Nanobody variants against a bacterial glyoxalase

A loop tryptophan, next to a proline, is the landmark of this site on a glyoxalase from Gammaproteobacteria. The binder is a 117-residue nanobody. Every structure and outcome here is computed, and none is measured.

Target sequence: MRSIEDFKPFVPSKDYETSKAFYQCMGFTVSWDASEVCEIDTGFGYRFLLLPKNHNNYGESLMLHFMVDSAQAWHDHFESVELCKKFPMTRTAPPTLQPWGLLVAYVWDPAGVLLHFAERPDTDARRQDAGESSSDMSE

Starting nanobody: QLQLVESGGGLVQAGGSMRLSCAASGSGSSFSDGWHRQAPGKQRELVAAILLEALIYDDSVKGRFTISRDNTKNTVYLQMNSLKVEDTAVYYCARGLISGGEITNYWGQGTQVTVSS

In silico complex, binder last:
């Protein structure tokens, strides 16, 4: 029997402490820190590993895609915690309908990593049935 | 700035075929291309998309519609076969360009497709 117990992408940073503080401000937690890598826990069952290096500006090419129930709720949260005021090197964009059919709120983290907070529009009946997702979204 | 120009819409009988074209004028690396449609009184919905190299189809058109791109003409196509009255809508093309880690979306003005019984 083959299994995968967890999946954690590595995410670069330009300034490790700044990126940790940014994700904490966003509402995520640092579940452990081993000096040259830490784990960022979203609190929703998904985690990634933060690195203190950004070789060849890799962060500016990296995208993380989060499927969410409400892109607007995430955007409102970023505004309410004043995310980009506290981290002026970062940016958010409000939810907009994308060419591939999802409603996406964007966040650029301190290293330029592009985070998608993507909602399936209400017209997808299969998404509304909870737990069925294989025919949904862009890849 | 990118401009998108749709063509190929019009009136067609049910069971017929039609090809929509979306010509892009301007430069930039395409991140995504899409065809959406909006029928009167309904929300705009995805029909088909190209995300990087992946092809995405709404279930209602799978097997009948084909999205494709010709990079030499900077044009995206929607081949629509076995058309149904339910396919009647305004069809919009869209393109997301990526440059310097930023994505900017562009939409066409739309072209009417009317399928008569």
């Amino acid at each position: 029997m083959r299994s995968i117990e967890d999946f954690k992408p590595f995410v670069p940073s330009k300034d490790y402490e700044t990126s940790k503080a940014f994700y904490q401000c966003m509402g995520f937690t640092v579940s452990w820190d081993a000096s040259e890598v830490c784990e960022i826990d979203t609190g929703f069952g998904y985690r990634f590993l933060l690195l203190p290096k950004n070789h060849n500006n890799y962060g500016e090419s990296l995208m993380l895609h989060f499927m969410v129930d409400s892109a607007q709720a995430w955007h409102d949260h970023f505004e309410s915690v004043e995310l980009c005021k506290k981290f002026p090197m970062t940016r958010t964009a409000p939810p907009t309908l994308q060419p591939w059919g999802l409603l996406v709120a964007y966040v650029w983290d301190p290293a330029g990593v592009l985070l998608h907070f993507a909602e399936r529009p209400d017209t997808d009946a299969r998404r509304q049935d909870a737990g069925e997702s294989s025919s949904d979204m862009s890849e | 700035q990118l401009q998108l120009v749709e063509s190929g819409g019009g009136l067609v009988q049910a069971g017929g075929s039609m090809r929509l074209s979306c010509a892009a004028s301007g430069s930039g690396s395409s991140f995504s291309d899409g065809w959406h449609r909006q029928a009167p009184g309904k929300q705009r919905e995805l029909v088909a998309a190209i995300l990087l190299e992946a092809l995405i189809y709404d279930d209602s058109v799978k097997g009948r519609f084909t999205i494709s791109r010709d990079n030499t003409k900077n044009t995206v196509y929607l081949q629509m076969n076995s058309l149904k009255v339910e396919d009647t809508a305004v069809y919009y093309c869209a393109r997301g360009l990526i440059s310097g880690g930023e994505i900017t979306n562009y939409w066409g003005q739309g072209t009417q497709v009317t399928v008569s019984s």

Numbering runs sequentially along each chain, without an antibody scheme. All mutations are in the binder, and each variant is built on and compared with the best design so far, called the reference.

Variant 1. Problem: Binder F31 in CDR1 rests on target M63 and W100, and binder I98 in CDR3 also meets M63. Does F to K at position 31, with I to Q at position 98, weaken or strengthen binding? Solution: It strengthens predicted binding, and both mutations are kept. The new lysine and glutamine only graze target M63 and L114, respectively. The nanobody shifts, gaining contacts with target P99, R91 and W108 while its I103 leaves target L114. This reseating may explain the gain, but neither mutation can be credited alone.

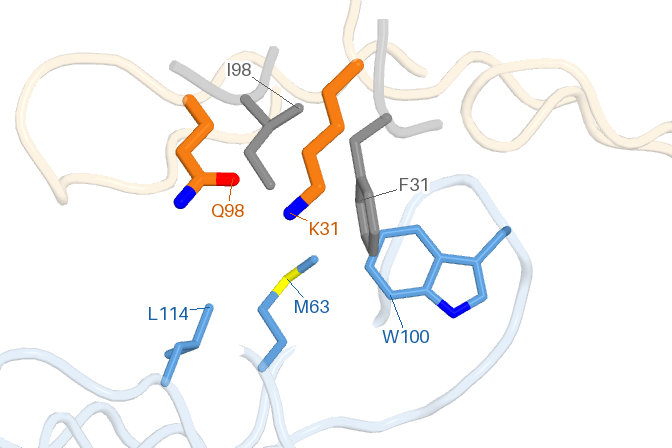
F to K at position 31 and I to Q at position 98, with old side chains gray, new ones orange, and target M63, W100 and L114 blue. The close-ups each come from a single predicted structure, whose polar contacts are dashed; a bond that most other predictions lack is treated as absent in the text.

Variant 2. Problem: Binder E102 in CDR3 forms a salt bridge with target R91. Does E to D at position 102 make a tighter or a looser binder? Solution: Neither; predicted affinity roughly matches the reference, which stays. The shorter acid keeps the bridge, suggesting that either length serves, although binder I103 loses contact with target W108.

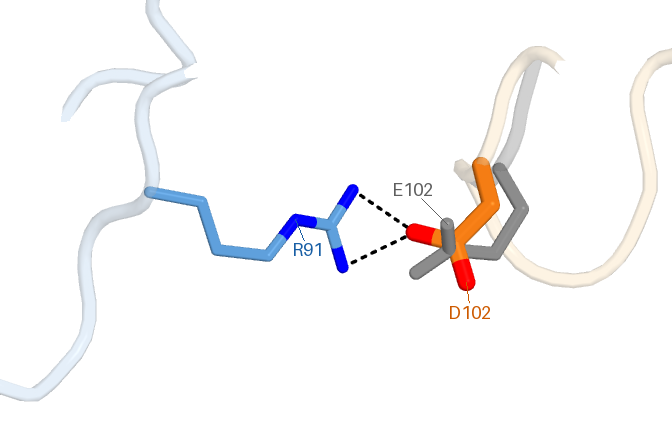
E to D at position 102, with target R91.

Variant 3. Problem: Binder N105 in CDR3 hydrogen-bonds to target Q98 and lies against P99. Is N to L at position 105 affinity-enhancing, affinity-reducing or affinity-neutral? Solution: Strongly affinity-reducing in the prediction, so asparagine stays. No reliable pose emerges. Leucine's side chain cannot make the hydrogen bond, which is a plausible cause.

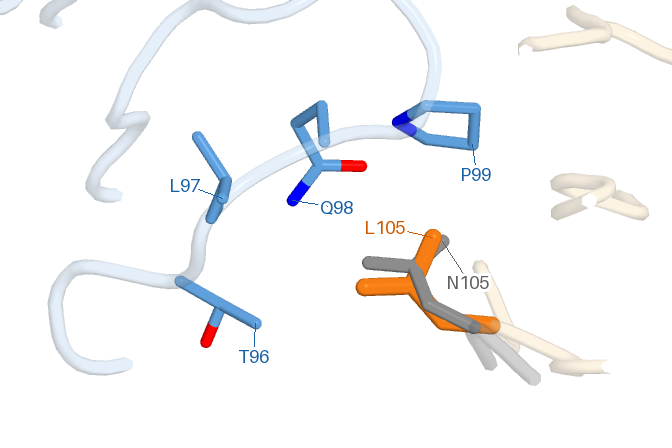
N to L at position 105, with target T96, L97, Q98 and P99.

Variant 4. Problem: Binder G101 in CDR3 hydrogen-bonds through its backbone to target R91 and W108. Could you check whether G to R at position 101 gives the target a stronger partner? Solution: No, a roughly equivalent one is predicted, and the reference stands. Arginine keeps the backbone bond to target R91, bonds to the backbone of M89 and lies against W108. Losing the W108 bond, or bringing positive charge near R91, may offset these additions.

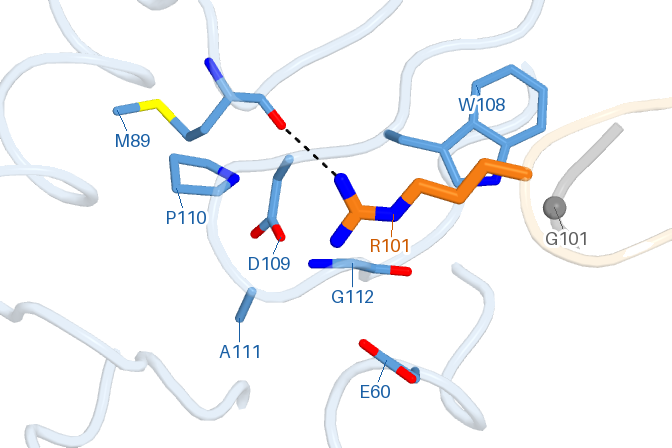
G to R at position 101, with target residues including E60, M89 and W108.

Variant 5. Problem: Binder I56 in CDR2 just brushes target W100. Does I to F at position 56 weaken or strengthen binding? Solution: It weakens predicted binding and is dropped. The variant cannot be placed with confidence, so crowding by the larger ring is only a guess.

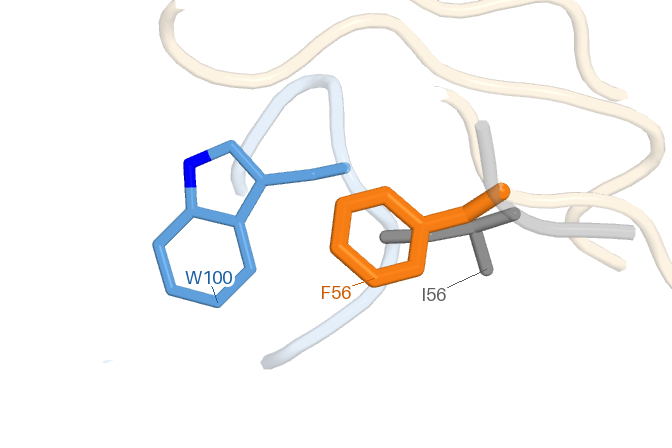
I to F at position 56, with target W100.

Variant 6. Problem: Binder G101 holds target R91 and W108 through its backbone alone. Does G to Y at position 101 make a tighter or a looser binder? Solution: Tighter, as modelled, and this becomes the reference. The tyrosine settles against target R91, W108 and G112. Elsewhere, binder K31 reaches target W100, and binder N105 bonds to the backbone of target L97. A neutral, flat ring probably suits a surface of arginine and tryptophan better than the flexible, charged arginine does.

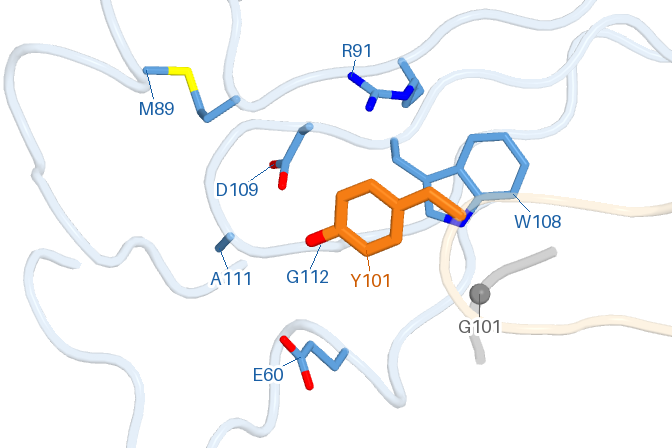
G to Y at position 101, with target residues including E60, R91, W108 and G112.

Variant 7. Problem: Binder K31 now leans on target W100. Is K to Y at position 31 affinity-enhancing, affinity-reducing or affinity-neutral? Solution: Affinity-enhancing by prediction, and it is carried forward. The ring nestles among target M63, W100, Y106, L114 and H116, with a hydrogen bond to H116. Binder L52 and I56 also close onto target M63 and W100, respectively. Tyrosine seems to fill a largely nonpolar patch while offering its histidine a polar partner.

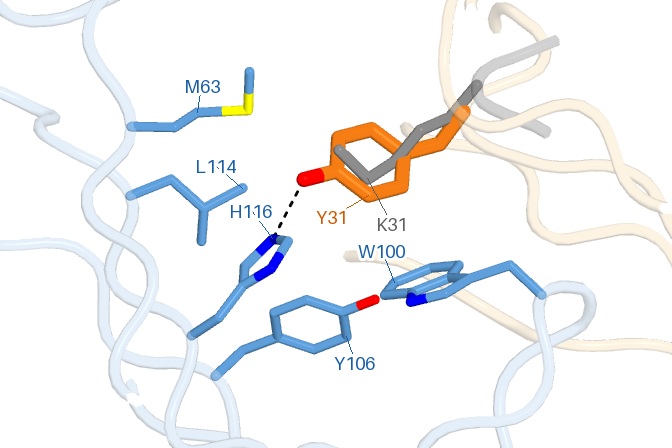
K to Y at position 31, with target M63, W100, Y106, L114 and H116.

Variant 8. Problem: Binder A94, at the base of CDR3, sits against target P99. Does A to Y at position 94 give the target a stronger partner? Solution: No, a weaker one is expected, so alanine stays. Tyrosine still meets the proline, but the nanobody moves. Despite new contacts, including one with target R127, binder Y31 loses target L114 and binder S32 loses target P99 and W100. The bulk probably levers the binder out of a better fit.

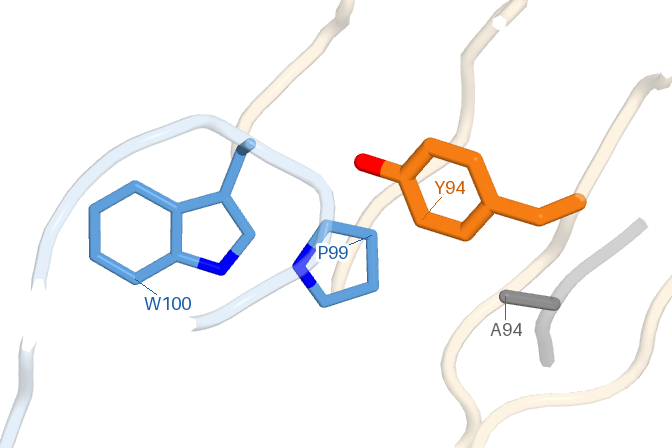
A to Y at position 94, with target P99 and W100.

Variant 9. Problem: Binder G34 in CDR1 and G96 in CDR3 each skim target P99. Does G to M at position 34, with G to P at position 96, weaken or strengthen binding? Solution: It greatly weakens predicted binding, and neither mutation is kept. There is no dependable pose. Methionine may crowd the target loop, or proline may distort CDR3, but their effects cannot be separated.

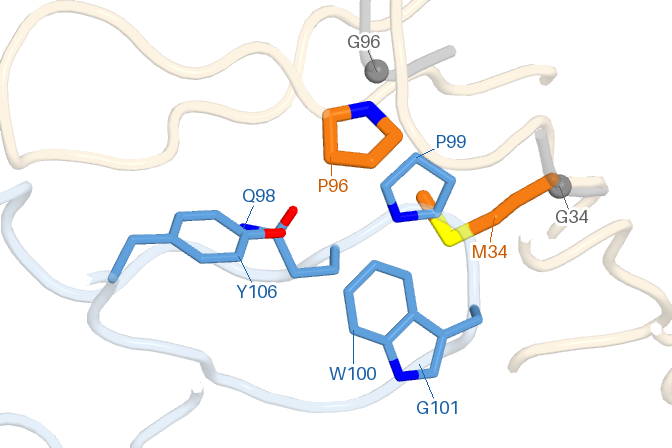
G to M at position 34 and G to P at position 96, overlaid on the earlier design's pose near target Q98, P99 and W100.

Variant 10. Problem: Binder Y31 contacts target M63, W100, Y106, L114 and H116, while binder Q98 hardly reaches target W108. Does Y to I at position 31, with Q to L at position 98, make a tighter or a looser binder? Solution: Far looser, by prediction, so the reference holds. The model finds no convincing placement. Losing the tyrosine's ring and hydrogen bond is a likely factor, though the leucine may also contribute.

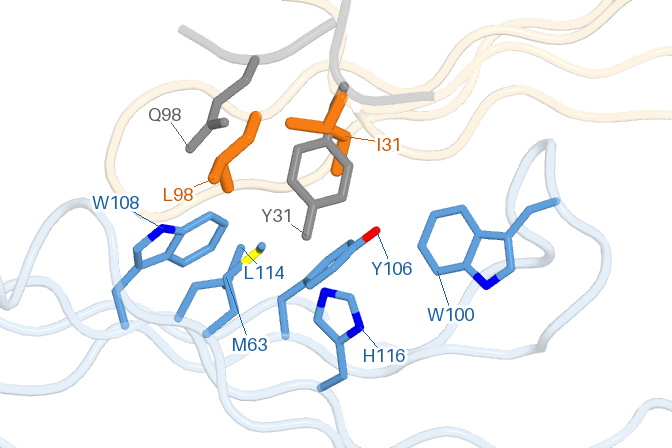
Y to I at position 31 and Q to L at position 98, overlaid on the earlier design's pose near target M63, W100, W108 and H116.

Variant 11. Problem: Binder A49 in CDR2 lies against target W100. Is A to T at position 49 affinity-enhancing, affinity-reducing or affinity-neutral? Solution: Sharply affinity-reducing, as computed, and it is discarded. Threonine still touches the tryptophan, but binder I56 no longer does. A branched, polar side chain may fit poorly here, although so small a change in contacts does not fully explain the drop.

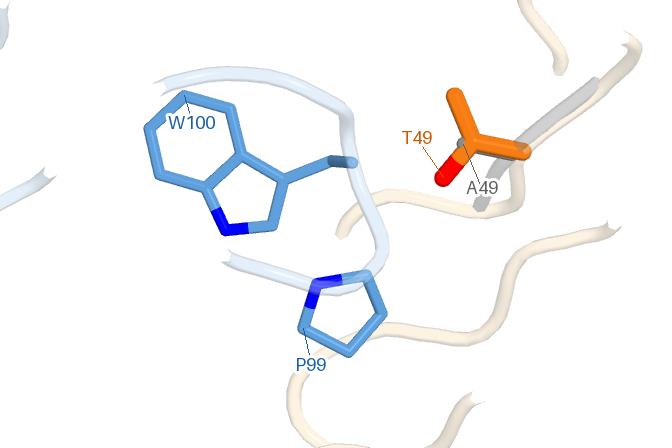
A to T at position 49, with target P99 and W100.

Variant 12. Problem: Binder Y31 fills the patch beside target W100 and bonds to H116. Does Y to N at position 31 give the target a stronger partner? Solution: No, a weaker one is predicted, and tyrosine stays. Asparagine makes no lasting contact, and binder L52 and I56 let go of target M63 and W100. It is apparently too short to span the patch, despite its ability to hydrogen-bond.

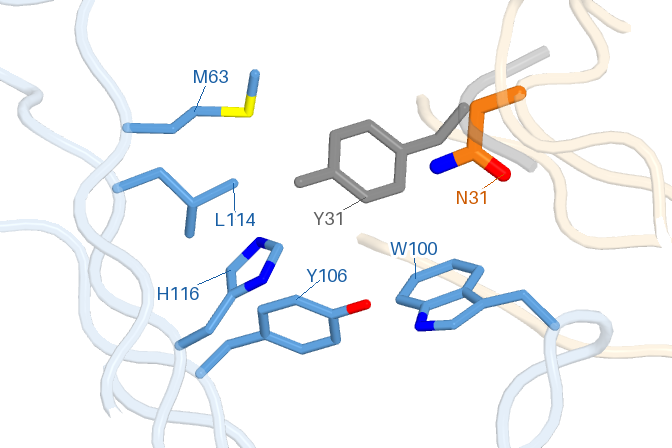
Y to N at position 31, with target M63, W100, Y106, L114 and H116.

Variant 13. Problem: Binder G34 lightly touches target P99, and binder L51 in CDR2 presses on target W100. Does G to Q at position 34, with L to W at position 51, weaken or strengthen binding? Solution: It severely weakens modelled binding, and both are dropped. The pose is too uncertain to read. Each mutation adds bulk near the target loop, so either or both could obstruct it.

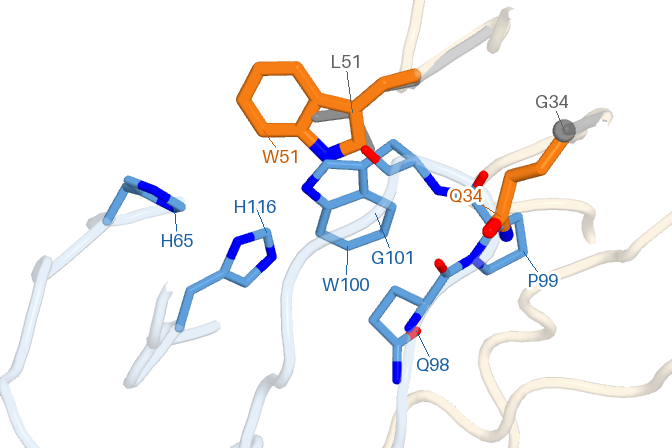
G to Q at position 34 and L to W at position 51, overlaid on the earlier design's pose near target P99, W100 and H116.

Variant 14. Problem: Binder D33 in CDR1 makes only glancing contact with target P99. Does D to W at position 33 make a tighter or a looser binder? Solution: Looser in the prediction, so aspartate remains. Tryptophan touches the proline just as faintly, and the contacts leave the loss unexplained.

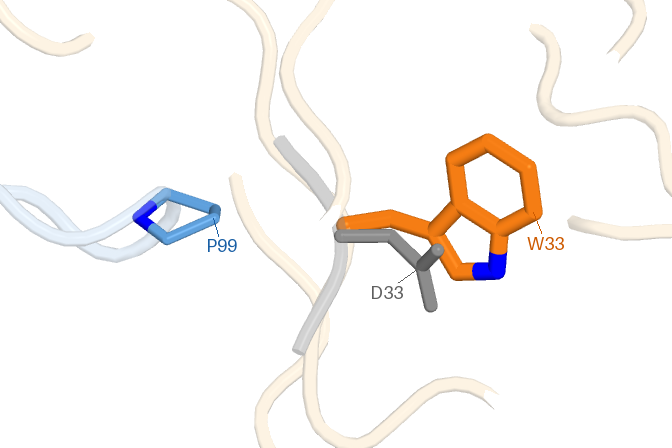
D to W at position 33, with target P99.

Variant 15. Problem: Binder L51 rests on target W100. Is L to Q at position 51 affinity-enhancing, affinity-reducing or affinity-neutral? Solution: Affinity-reducing, as modelled, so leucine stays. Glutamine keeps the contact, but its polar amide is probably a poorer match for the tryptophan ring.

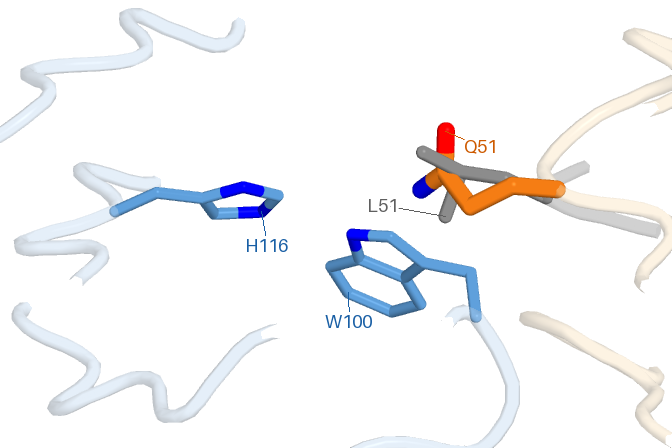
L to Q at position 51, with target W100 and H116.

The best design is variant 7, which differs from the start by F to Y at position 31, I to Q at position 98 and G to Y at position 101. It is predicted to bind far better than the start, with moderate confidence in the modelled interface.

Final nanobody: QLQLVESGGGLVQAGGSMRLSCAASGSGSSYSDGWHRQAPGKQRELVAAILLEALIYDDSVKGRFTISRDNTKNTVYLQMNSLKVEDTAVYYCARGLQSGYEITNYWGQGTQVTVSS

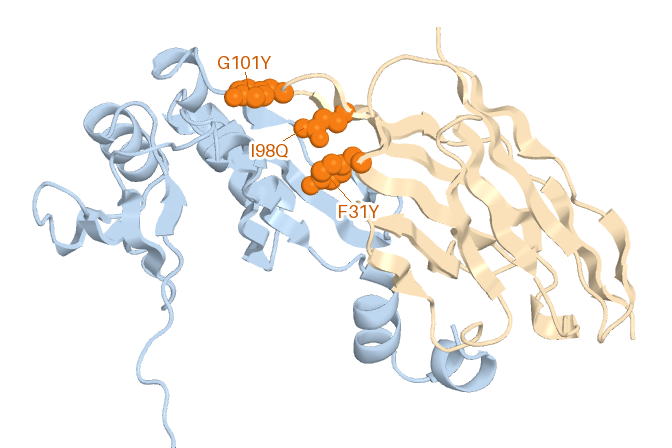
The final complex, with the target pale blue, the binder pale orange and side chains that differ from the start as orange spheres.

What does this target want from a binder? The predictions favor a close fit around target P99 and W100, with small binder residues at S32, A49 and A94 and aliphatic ones at L46, L51 and I56. They also favor two binder tyrosines. Y31 fills the patch around target M63 and bonds to H116, while Y101 covers target R91 and W108 and, in the final model, bonds to E60.

Binder N105 supplies a polar side chain for target T96 and Q98, and binder H36 bonds to the backbone of target P99. Nonpolar support comes from binder I103 against target Y106 and W108, and from binder W107 against target L97. Either acid serves at binder position 102.

On the binder, the predictions argue against extra bulk at positions 33, 49, 56 and 94, a polar replacement at 51, a short side chain at 31 and a nonpolar one at 105. Its glycines at 34 and 96 are best retained, though that evidence comes only from paired mutations.